# A nanobody against an IclR-type helix-turn-helix protein from Varibaculum

A glutamate on one of the target's strands faced two arginines and a tyrosine of the starting nanobody, forming a charged patch beside two target phenylalanines. The target was an HTH iclR-type domain-containing protein from Varibaculum, or possibly one domain of it. All structures and binding effects here are model predictions, and none was measured.

Target sequence: MIAVAEKRFKPGGFRRAVWEVEGAPTARFVALVLSVLADNAGFVEQPVFRVAEITGYNVRTVQRVLSRLVGAGVVQQFGLRFGAVRLIDRQSEVA

Starting nanobody: DVQLQASGGGSVQAGGSLRLSCVASQNISLFWTMGWYRQVPGSQRERVALIGSNSIAYAGSVEGRFTISRDNAKNSIYLQMNNLKPEDSAVYYCRAIGYSDYWGQGTQVTVSS

Backbone model:
């Protein structure tokens, strides 16, 4: 079980980290939408539904992109089917 | 339909402890994420603690003092609240996220100086 203390989220740091590791336009758009949806601690709850609603992508596309962002070390998954995610906004946290 | 019942609230003096419980009407292993939230009148609900299959997160203001846990056999999550402060006074809600978003009824926590 991995436990983290929530800290103030910096959306610009997250966007820079994504742009450094992710070139695909679809993934960059999903990341941008996530950065707008994130709360002050960098969490997006129910990201699959909320991102699909805003982008117009289907649920499977959003899930696939979220998995890609997790694999790239810029998003942390909380729970099955991405019940929540944490956005990684600091250089020292990027894998 | 899923029902969540939160309990364990009450009044305590600062420095005291309380343990909140949330019992679900179905197997909690089916939910994607569960958590505890709190609300002071006139403010938005804030996340206190979040638990997924392999991950836990705490609000910075409660880190080190509160512990979220899950017991799949009892279909329950818990919030152990230690070293309570007056700022922790709020109505506490449990939440389960799955195919739908479920909220329990609140339980009042009041911490006196």
């Amino acid at each position: 079980m991995i436990a983290v203390a929530e800290k103030r989220f910096k959306p610009g740091g997250f966007r820079r980290a994504v742009w450094e590791v992710e070139g695909a336009p679809t993934a960059r758009f999903v990341a941008l939408v996530l950065s707008v949806l994130a709360d002050n601690a960098g969490f997006v709850e129910q990201p699959v539904f909320r991102v699909a609603e805003i982008t117009g992508y289907n649920v499977r596309t959003v899930q696939r992109v979220l998995s890609r962002l997790v694999g790239a070390g810029v998003v942390q998954q909380f729970g099955l089917r991405f019940g929540a995610v944490r956005l990684i906004d600091r250089q020292s946290e990027v894998a | 339909d899923v029902q969540l019942q939160a309990s364990g609230g009450g009044s305590v003096q600062a420095g005291g402890s309380l343990r909140l419980s949330c019992v679900a009407s179905q197997n909690i292993s089916l939910f994607w994420t569960m958590g505890w939230y709190r609300q002071v009148p006139g403010s938005q609900r804030e996340r206190v603690a979040l638990i997924g299959s392999n991950s836990i997160a705490y609000a910075g203001s409660v880190e080190g003092r509160f512990t979220i846990s899950r017991d799949n056999a009892k279909n329950s999550i818990y919030l152990q609240m230690n070293n309570l402060k007056p700022e922790d006074s709020a109505v506490y809600y449990c939440r389960a996220i799955g195919y739908s978003d479920y909220w329990g009824q609140g339980t009042q926590v009041t911490v006196s100086s």

Numbering is sequential along each chain, with no antibody scheme. That glutamate, target E45, formed salt bridges with binder R47 and R95 and a hydrogen bond with binder Y37. CDR2 covered target F43 and F78 and paired with the N-terminal strand, CDR1 met the target loop around L80, and CDR3 reached target Q46 and R81.

A script chose the replacements, all in the binder. Each mutant was compared with the template, meaning the best design up to that point.

## CDR2 and CDR3 around target F78

The first mutant, G52M/S53W, enlarged two CDR2 residues that only grazed target M1 and G79 and, for S53, L80. It was predicted to destabilize the complex severely. No reliable binding pose emerged, perhaps because this turn had no room for so much bulk.

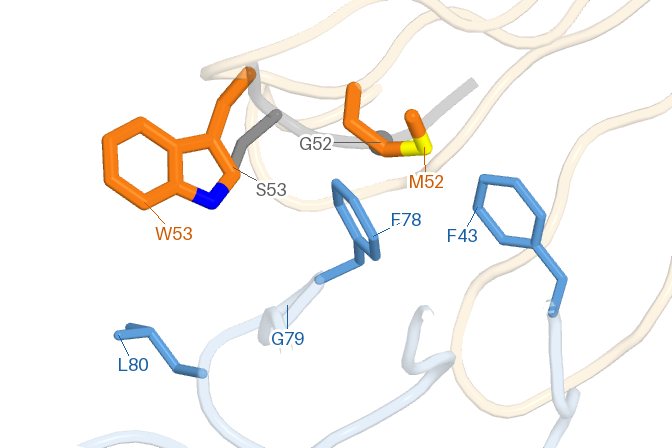
G52M/S53W near target F43, F78, G79 and L80, with old side chains in gray, new ones in orange and target residues in blue. Dashes in these pictures mark polar contacts in a single prediction; the text goes by what most predictions agree on, which may be fewer bonds.

S55G/S100F removed a CDR2 side chain that rested on target F78 and enlarged a CDR3 serine with no steady contact. This mutant was superior by the score and became the template. G55 only brushed the target, and F100 had no steady partner. Elsewhere, binder T33 gained hydrogen bonds to the backbone of target G83 and A84, while binder W32 lost hold of target L80. Glycine may have let CDR2 settle differently, but the new residues' own contacts did not explain the gain.

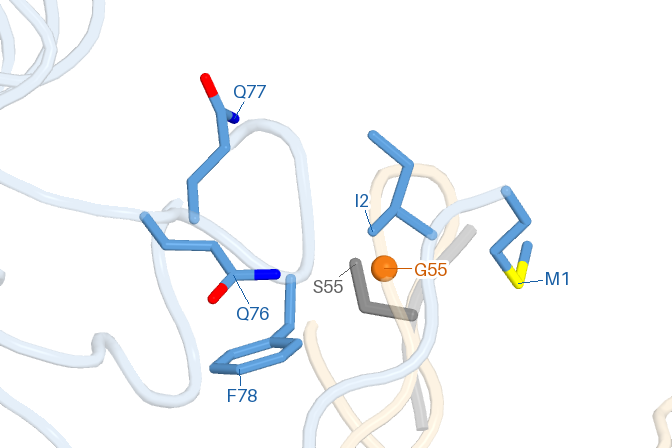
S55G beside target M1, I2, Q76, Q77 and F78.

In A57G/I97P, the CDR2 alanine had touched target F43 and F78, and the CDR3 isoleucine target Q46 and G83. The result was far inferior by the score, and the binder could not be placed with confidence. Losing a methyl group from the aromatic patch could have been responsible, as could proline's constraint on the backbone.

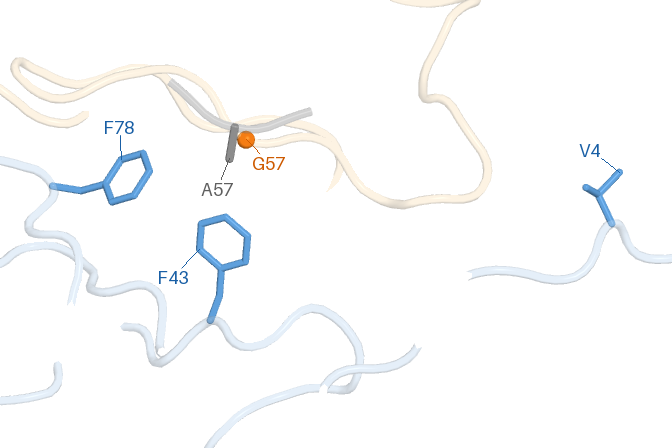
A57G with target V4, F43 and F78.

## Target E45 and Q46

R95L/D101T changed the CDR3 arginine that paired with target E45 and the aspartate that lay against target Q46. A large destabilization was predicted, with no dependable pose. Leucine cannot form a salt bridge, which offered a likely cause, although the threonine's share was unknown.

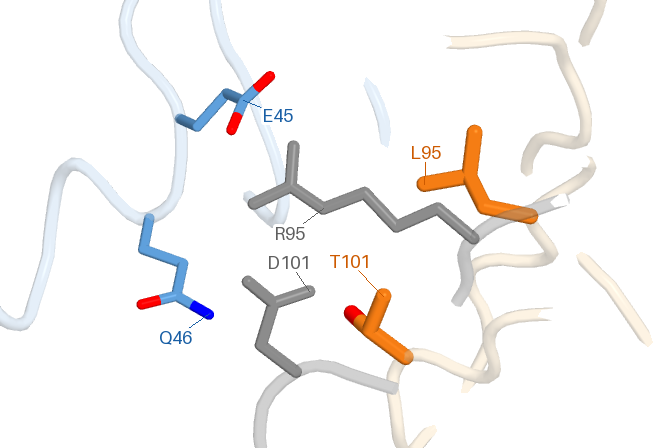
R95L/D101T facing target E45 and Q46.

## CDR2 and neighboring loops along target F43 and F78

G52D/A59F replaced two small CDR2 residues, the glycine in light contact with target M1 and F78 and the alanine with target E6. By the score, it was inferior to the template. D52 met target F78 and hydrogen-bonded to the G79 backbone, and F59 reached target A41 and F43. However, the pose shifted, and binder W32 and T33 lost contacts with target G83. The larger side chains seemed to gain their contacts at CDR1's expense.

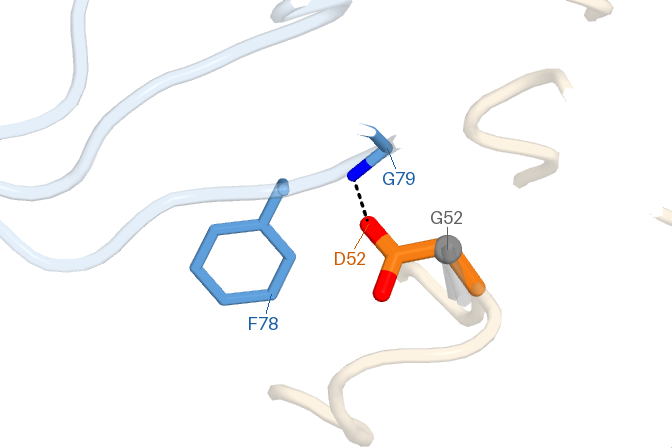
G52D next to target F78 and G79.

L50F/Y99S altered a CDR2 leucine lying on target F43 and a CDR3 tyrosine lying on target F49. It was predicted to destabilize the complex greatly and gave no credible pose. A rigid ring may have fitted poorly at position 50, and serine could hardly cover the surface that tyrosine had.

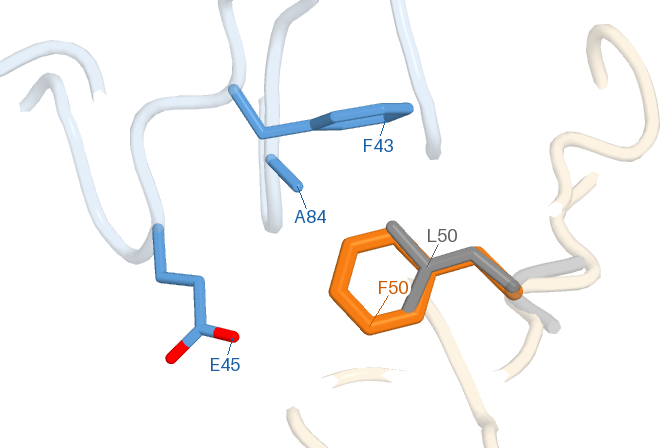
L50F among target F43, E45 and A84.

L30N/N54Q combined a CDR1 position lacking steady contacts with a CDR2 asparagine that touched target Q77 and F78. The pair was predicted to stabilize the complex and was carried forward. Q54 kept both contacts, reached target L80, and added a hydrogen bond to Q77 and a backbone pairing with F78. N30 still had no regular partner. The longer amide plausibly suited the target loop, though its effect was not tested alone.

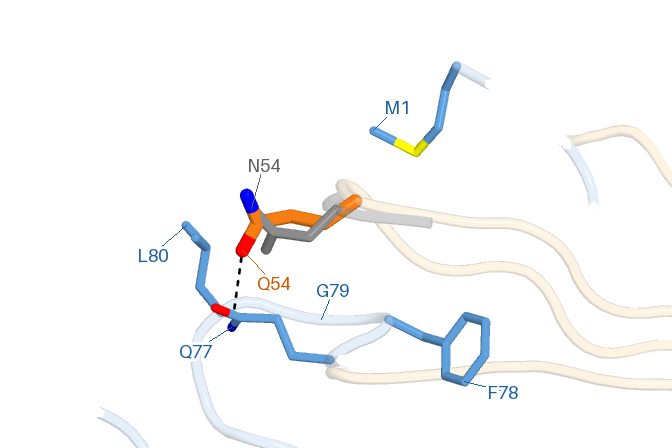
N54Q with target M1, Q77, F78, G79 and L80.

In G52N/D101Q, the glycine had skimmed target F78 and the aspartate had rested on target Q46. This mutant fell far below the template by the score and had no trustworthy pose. Methionine, aspartate and asparagine at position 52 had now all appeared in inferior mutants, suggesting a need for glycine's small size or flexibility, though each came with a second replacement.

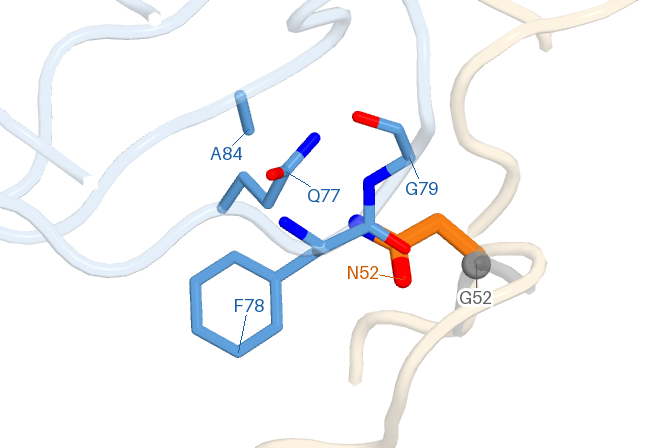
G52N laid onto the earlier design's pose, near target Q77, F78, G79 and A84.

G55N/A57L enlarged a glycine in slight contact with target M1 and F78 and the alanine over target F43 and F78. The mutant was predicted to destabilize the complex. N55 hydrogen-bonded to target Q76 and the Q77 backbone, and L57 extended to target V4, A5 and E6. Meanwhile binder Q54 lost its packing on target Q77 and F78 and its backbone pairing with F78, so the additions apparently displaced more useful contacts.

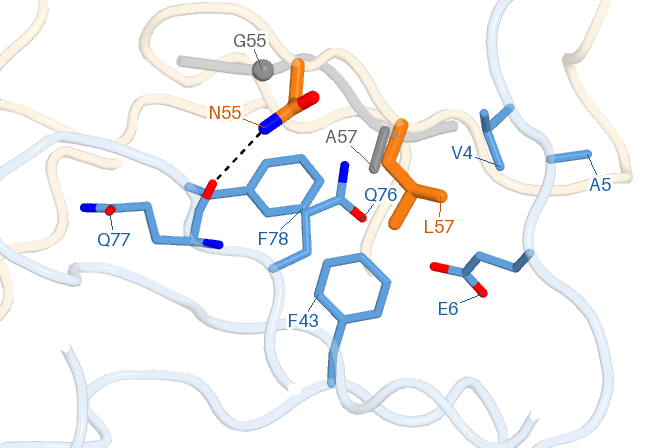
G55N/A57L with target V4, A5, E6, F43, Q76, Q77 and F78.

## CDR3 and CDR1 between target Q46 and the L80 loop

G98L/D101S changed a CDR3 glycine with no steady contact and the aspartate against target Q46. It proved superior by the score and took over as the template. L98 lay against target R81, and S101 stayed on Q46. In CDR1, F31 gained backbone hydrogen bonds with target L80 and R81, and T33 gained one to the G79 backbone. Leucine can pack along an arginine's hydrocarbon stem and may have steadied this loop, while serine removed a negative charge not far from target E45. Either could have helped.

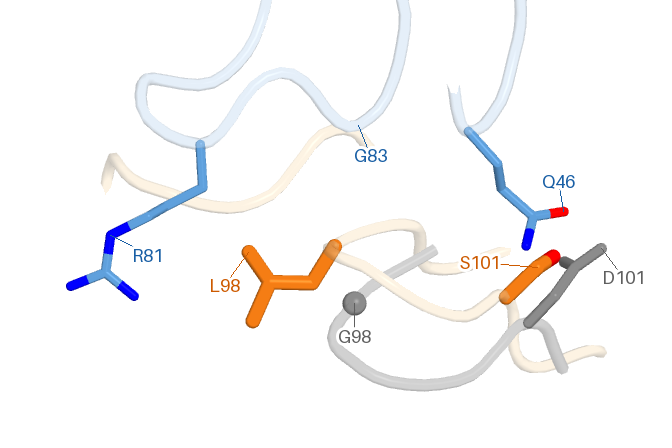
G98L/D101S beside target Q46, R81 and G83.

I56F/R95Y replaced a CDR2 isoleucine that grazed target M1, I2, A3 and F78, along with the arginine bonded to target E45 and Q46. The score placed it as inferior. The F56 backbone hydrogen-bonded to target Q76. Y95 offered E45 a hydrogen bond in place of the salt bridge, and binder Y37 stopped packing on that glutamate. Together with the leucine mutant, this suggested that a neutral donor only partly substituted for positive charge.

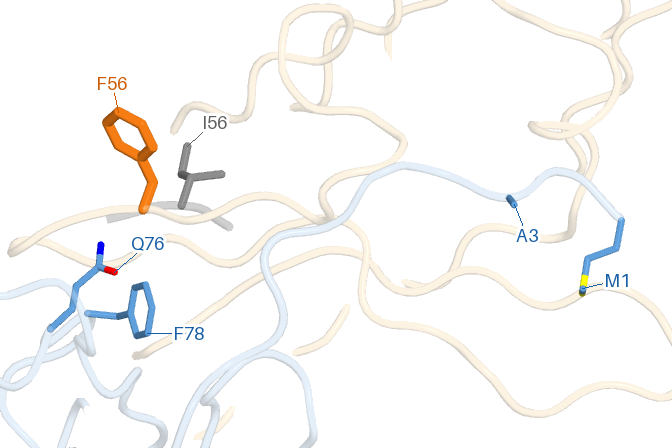
I56F near target M1, A3, Q76 and F78.

F31H/T33Y addressed CDR1, where F31 packed and paired with target L80 and R81, and T33 touched target F78 and G83 while bonding to the G79 backbone. The prediction was a much less stable complex, without a convincing pose. Tyrosine may have been too large for the threonine's place, and histidine would offer a less hydrophobic face than phenylalanine.

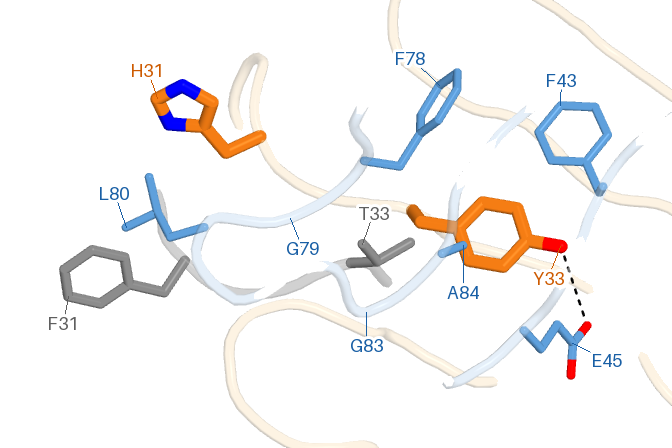
F31H/T33Y with target F43, E45, F78, G79, L80, G83 and A84.

N30V/L50S changed the asparagine, which by now packed and paired with target L80, and the leucine spanning target F43 and F78. It was markedly inferior by the score. V30 preserved both interactions with L80, whereas S50 scarcely reached F43. The lost hydrophobic cover at position 50 was therefore the likelier cause.

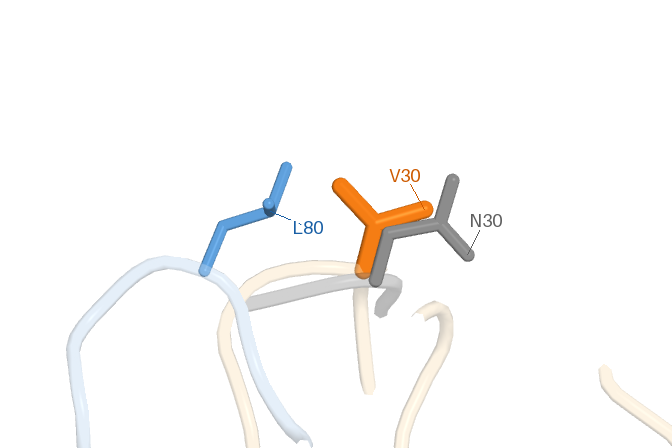
N30V against target L80.

## Contacts with target F49 and the N-terminal strand

Y58A/F100A trimmed a CDR2 tyrosine that lightly met target A3, V4 and A5, and a CDR3 phenylalanine that now rested on target F49. These replacements were predicted to destabilize the complex strongly. A58 had no steady contact, A100 only brushed target Q46, and binder Y99 lost target V48 and V59. F100 may have both covered F49 and supported its neighbor, although Y58 could also have mattered.

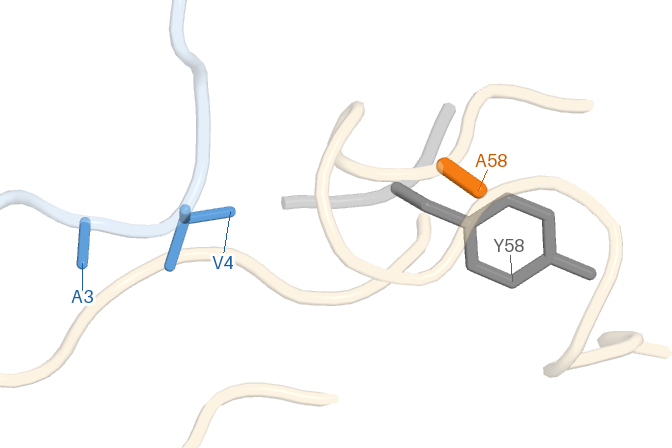
Y58A near target A3 and V4.

F100G/S101D removed the same ring from target F49 and restored the original aspartate against target Q46. The mutant was inferior by a wide margin in the score. G100 had no lasting contact, while D101 still touched Q46. Binder N30 and F31 lost their backbone bonds to the target's L80 loop. Since aspartate had been present in earlier templates, the missing ring was the stronger suspect, and the disturbance extended beyond CDR3.

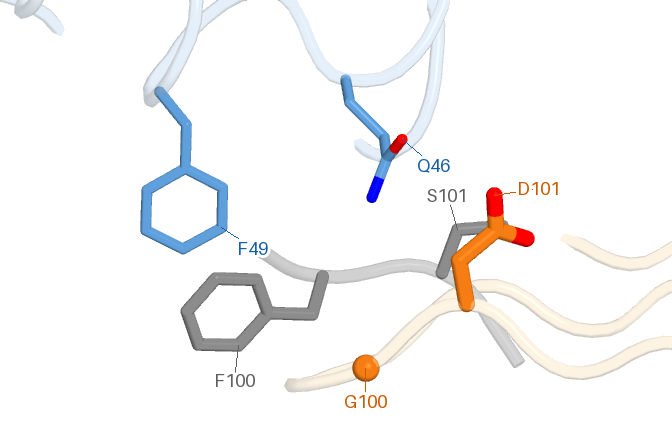
F100G/S101D with target Q46 and F49.

## CDR3 and CDR2 across the binding face

L98F/S101R enlarged the leucine on target R81 and the serine on target Q46. Severe destabilization was predicted, and no pose could be assigned confidently. Crowding was plausible at either site, and arginine at position 98's neighbor 101 would also add positive charge near binder R95.

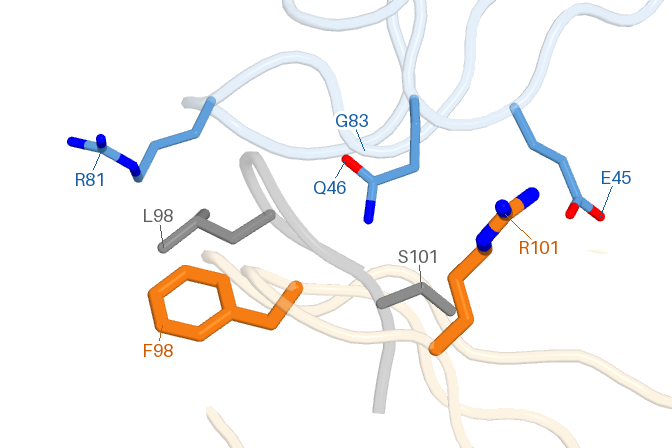
L98F/S101R near target E45, Q46, R81 and G83.

In A57I/Y99L, the alanine had touched target F43 and F78, while the tyrosine had covered target V48, F49 and V59 and bonded to Q46 through its backbone. This combination was far inferior by the score. I57 added target V4, but L99 fell short of V59. Binder L50 also lost target F78, and binder F31 lost its backbone pairing. Leucine probably lacked tyrosine's reach, and isoleucine may have pushed CDR2 out of position.

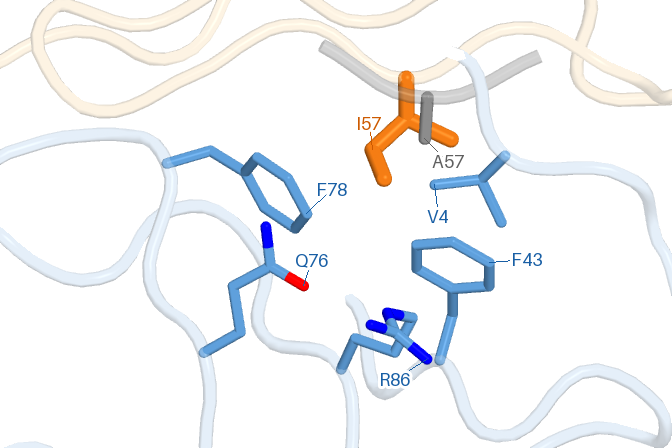
A57I with target V4, F43, Q76, F78 and R86.

L50Q/Y58N put amides in place of the leucine on target F43 and F78 and the tyrosine skimming target A3, V4 and A5. It was predicted to destabilize the complex heavily, leaving no reliable pose. Glutamine would bring a polar group against two aromatic rings. With phenylalanine and serine also found in much poorer mutants, position 50 appeared to need both leucine's shape and its hydrophobicity.

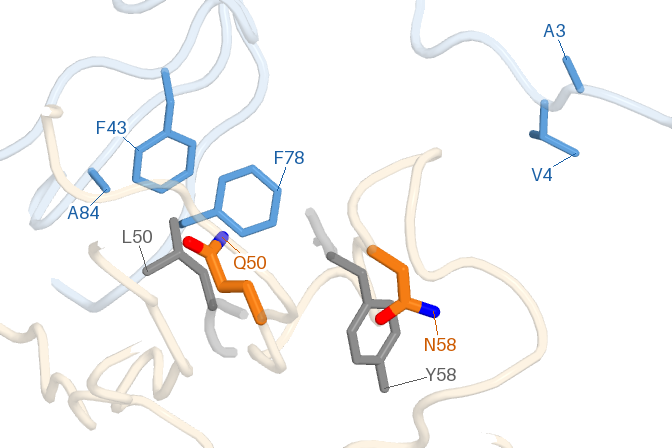
L50Q/Y58N with target A3, V4, F43, F78 and A84.

## What the target wants

The best design carried L30N/N54Q/S55G/G98L/S100F/D101S. It was far superior to the starting nanobody by the score, and its interface was predicted with confidence.

Final sequence: DVQLQASGGGSVQAGGSLRLSCVASQNISNFWTMGWYRQVPGSQRERVALIGSQGIAYAGSVEGRFTISRDNAKNSIYLQMNNLKPEDSAVYYCRAILYFSYWGQGTQVTVSS

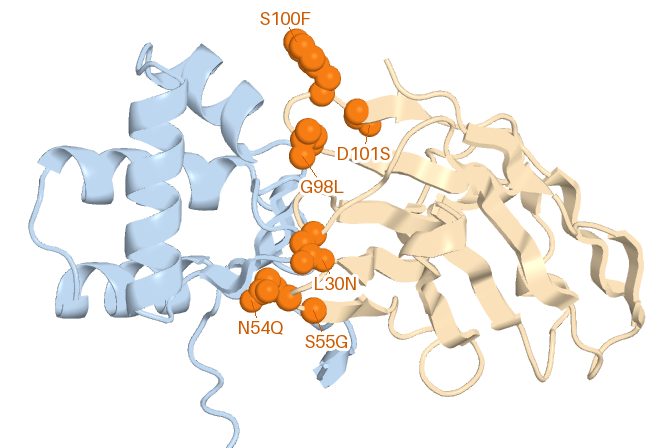
The whole final complex, with the target in pale blue, the binder in pale orange and side chains that differ from the start as orange spheres.

Because replacements came in pairs, preferences at single positions remained inferences. The predictions favored positive charge at target E45, supplied by binder R95 and R47 and supported by a hydrogen bond from Y37. Over target F43 and F78, they favored a compact hydrophobic surface of binder L50 and A57, with glycines at 52 and 55.

Along the target loop from Q77 to G83, the favored arrangement paired backbone with backbone through binder N30, F31, S53 and Q54. A small T33 bonded to target G79, and L98 lay against target R81. The helical patch of target V48, F49 and V59 was best served by the aromatic binder residues Y99 and F100, with a small serine at 101 beside target Q46.

The predictions argued against enlarging positions 52, 55 or 57, making 50 polar or aromatic, neutralizing 95, or removing the rings at 58, 99 or 100. Extra local contacts were a poor trade when they came with a loss of backbone bonds to the target loop.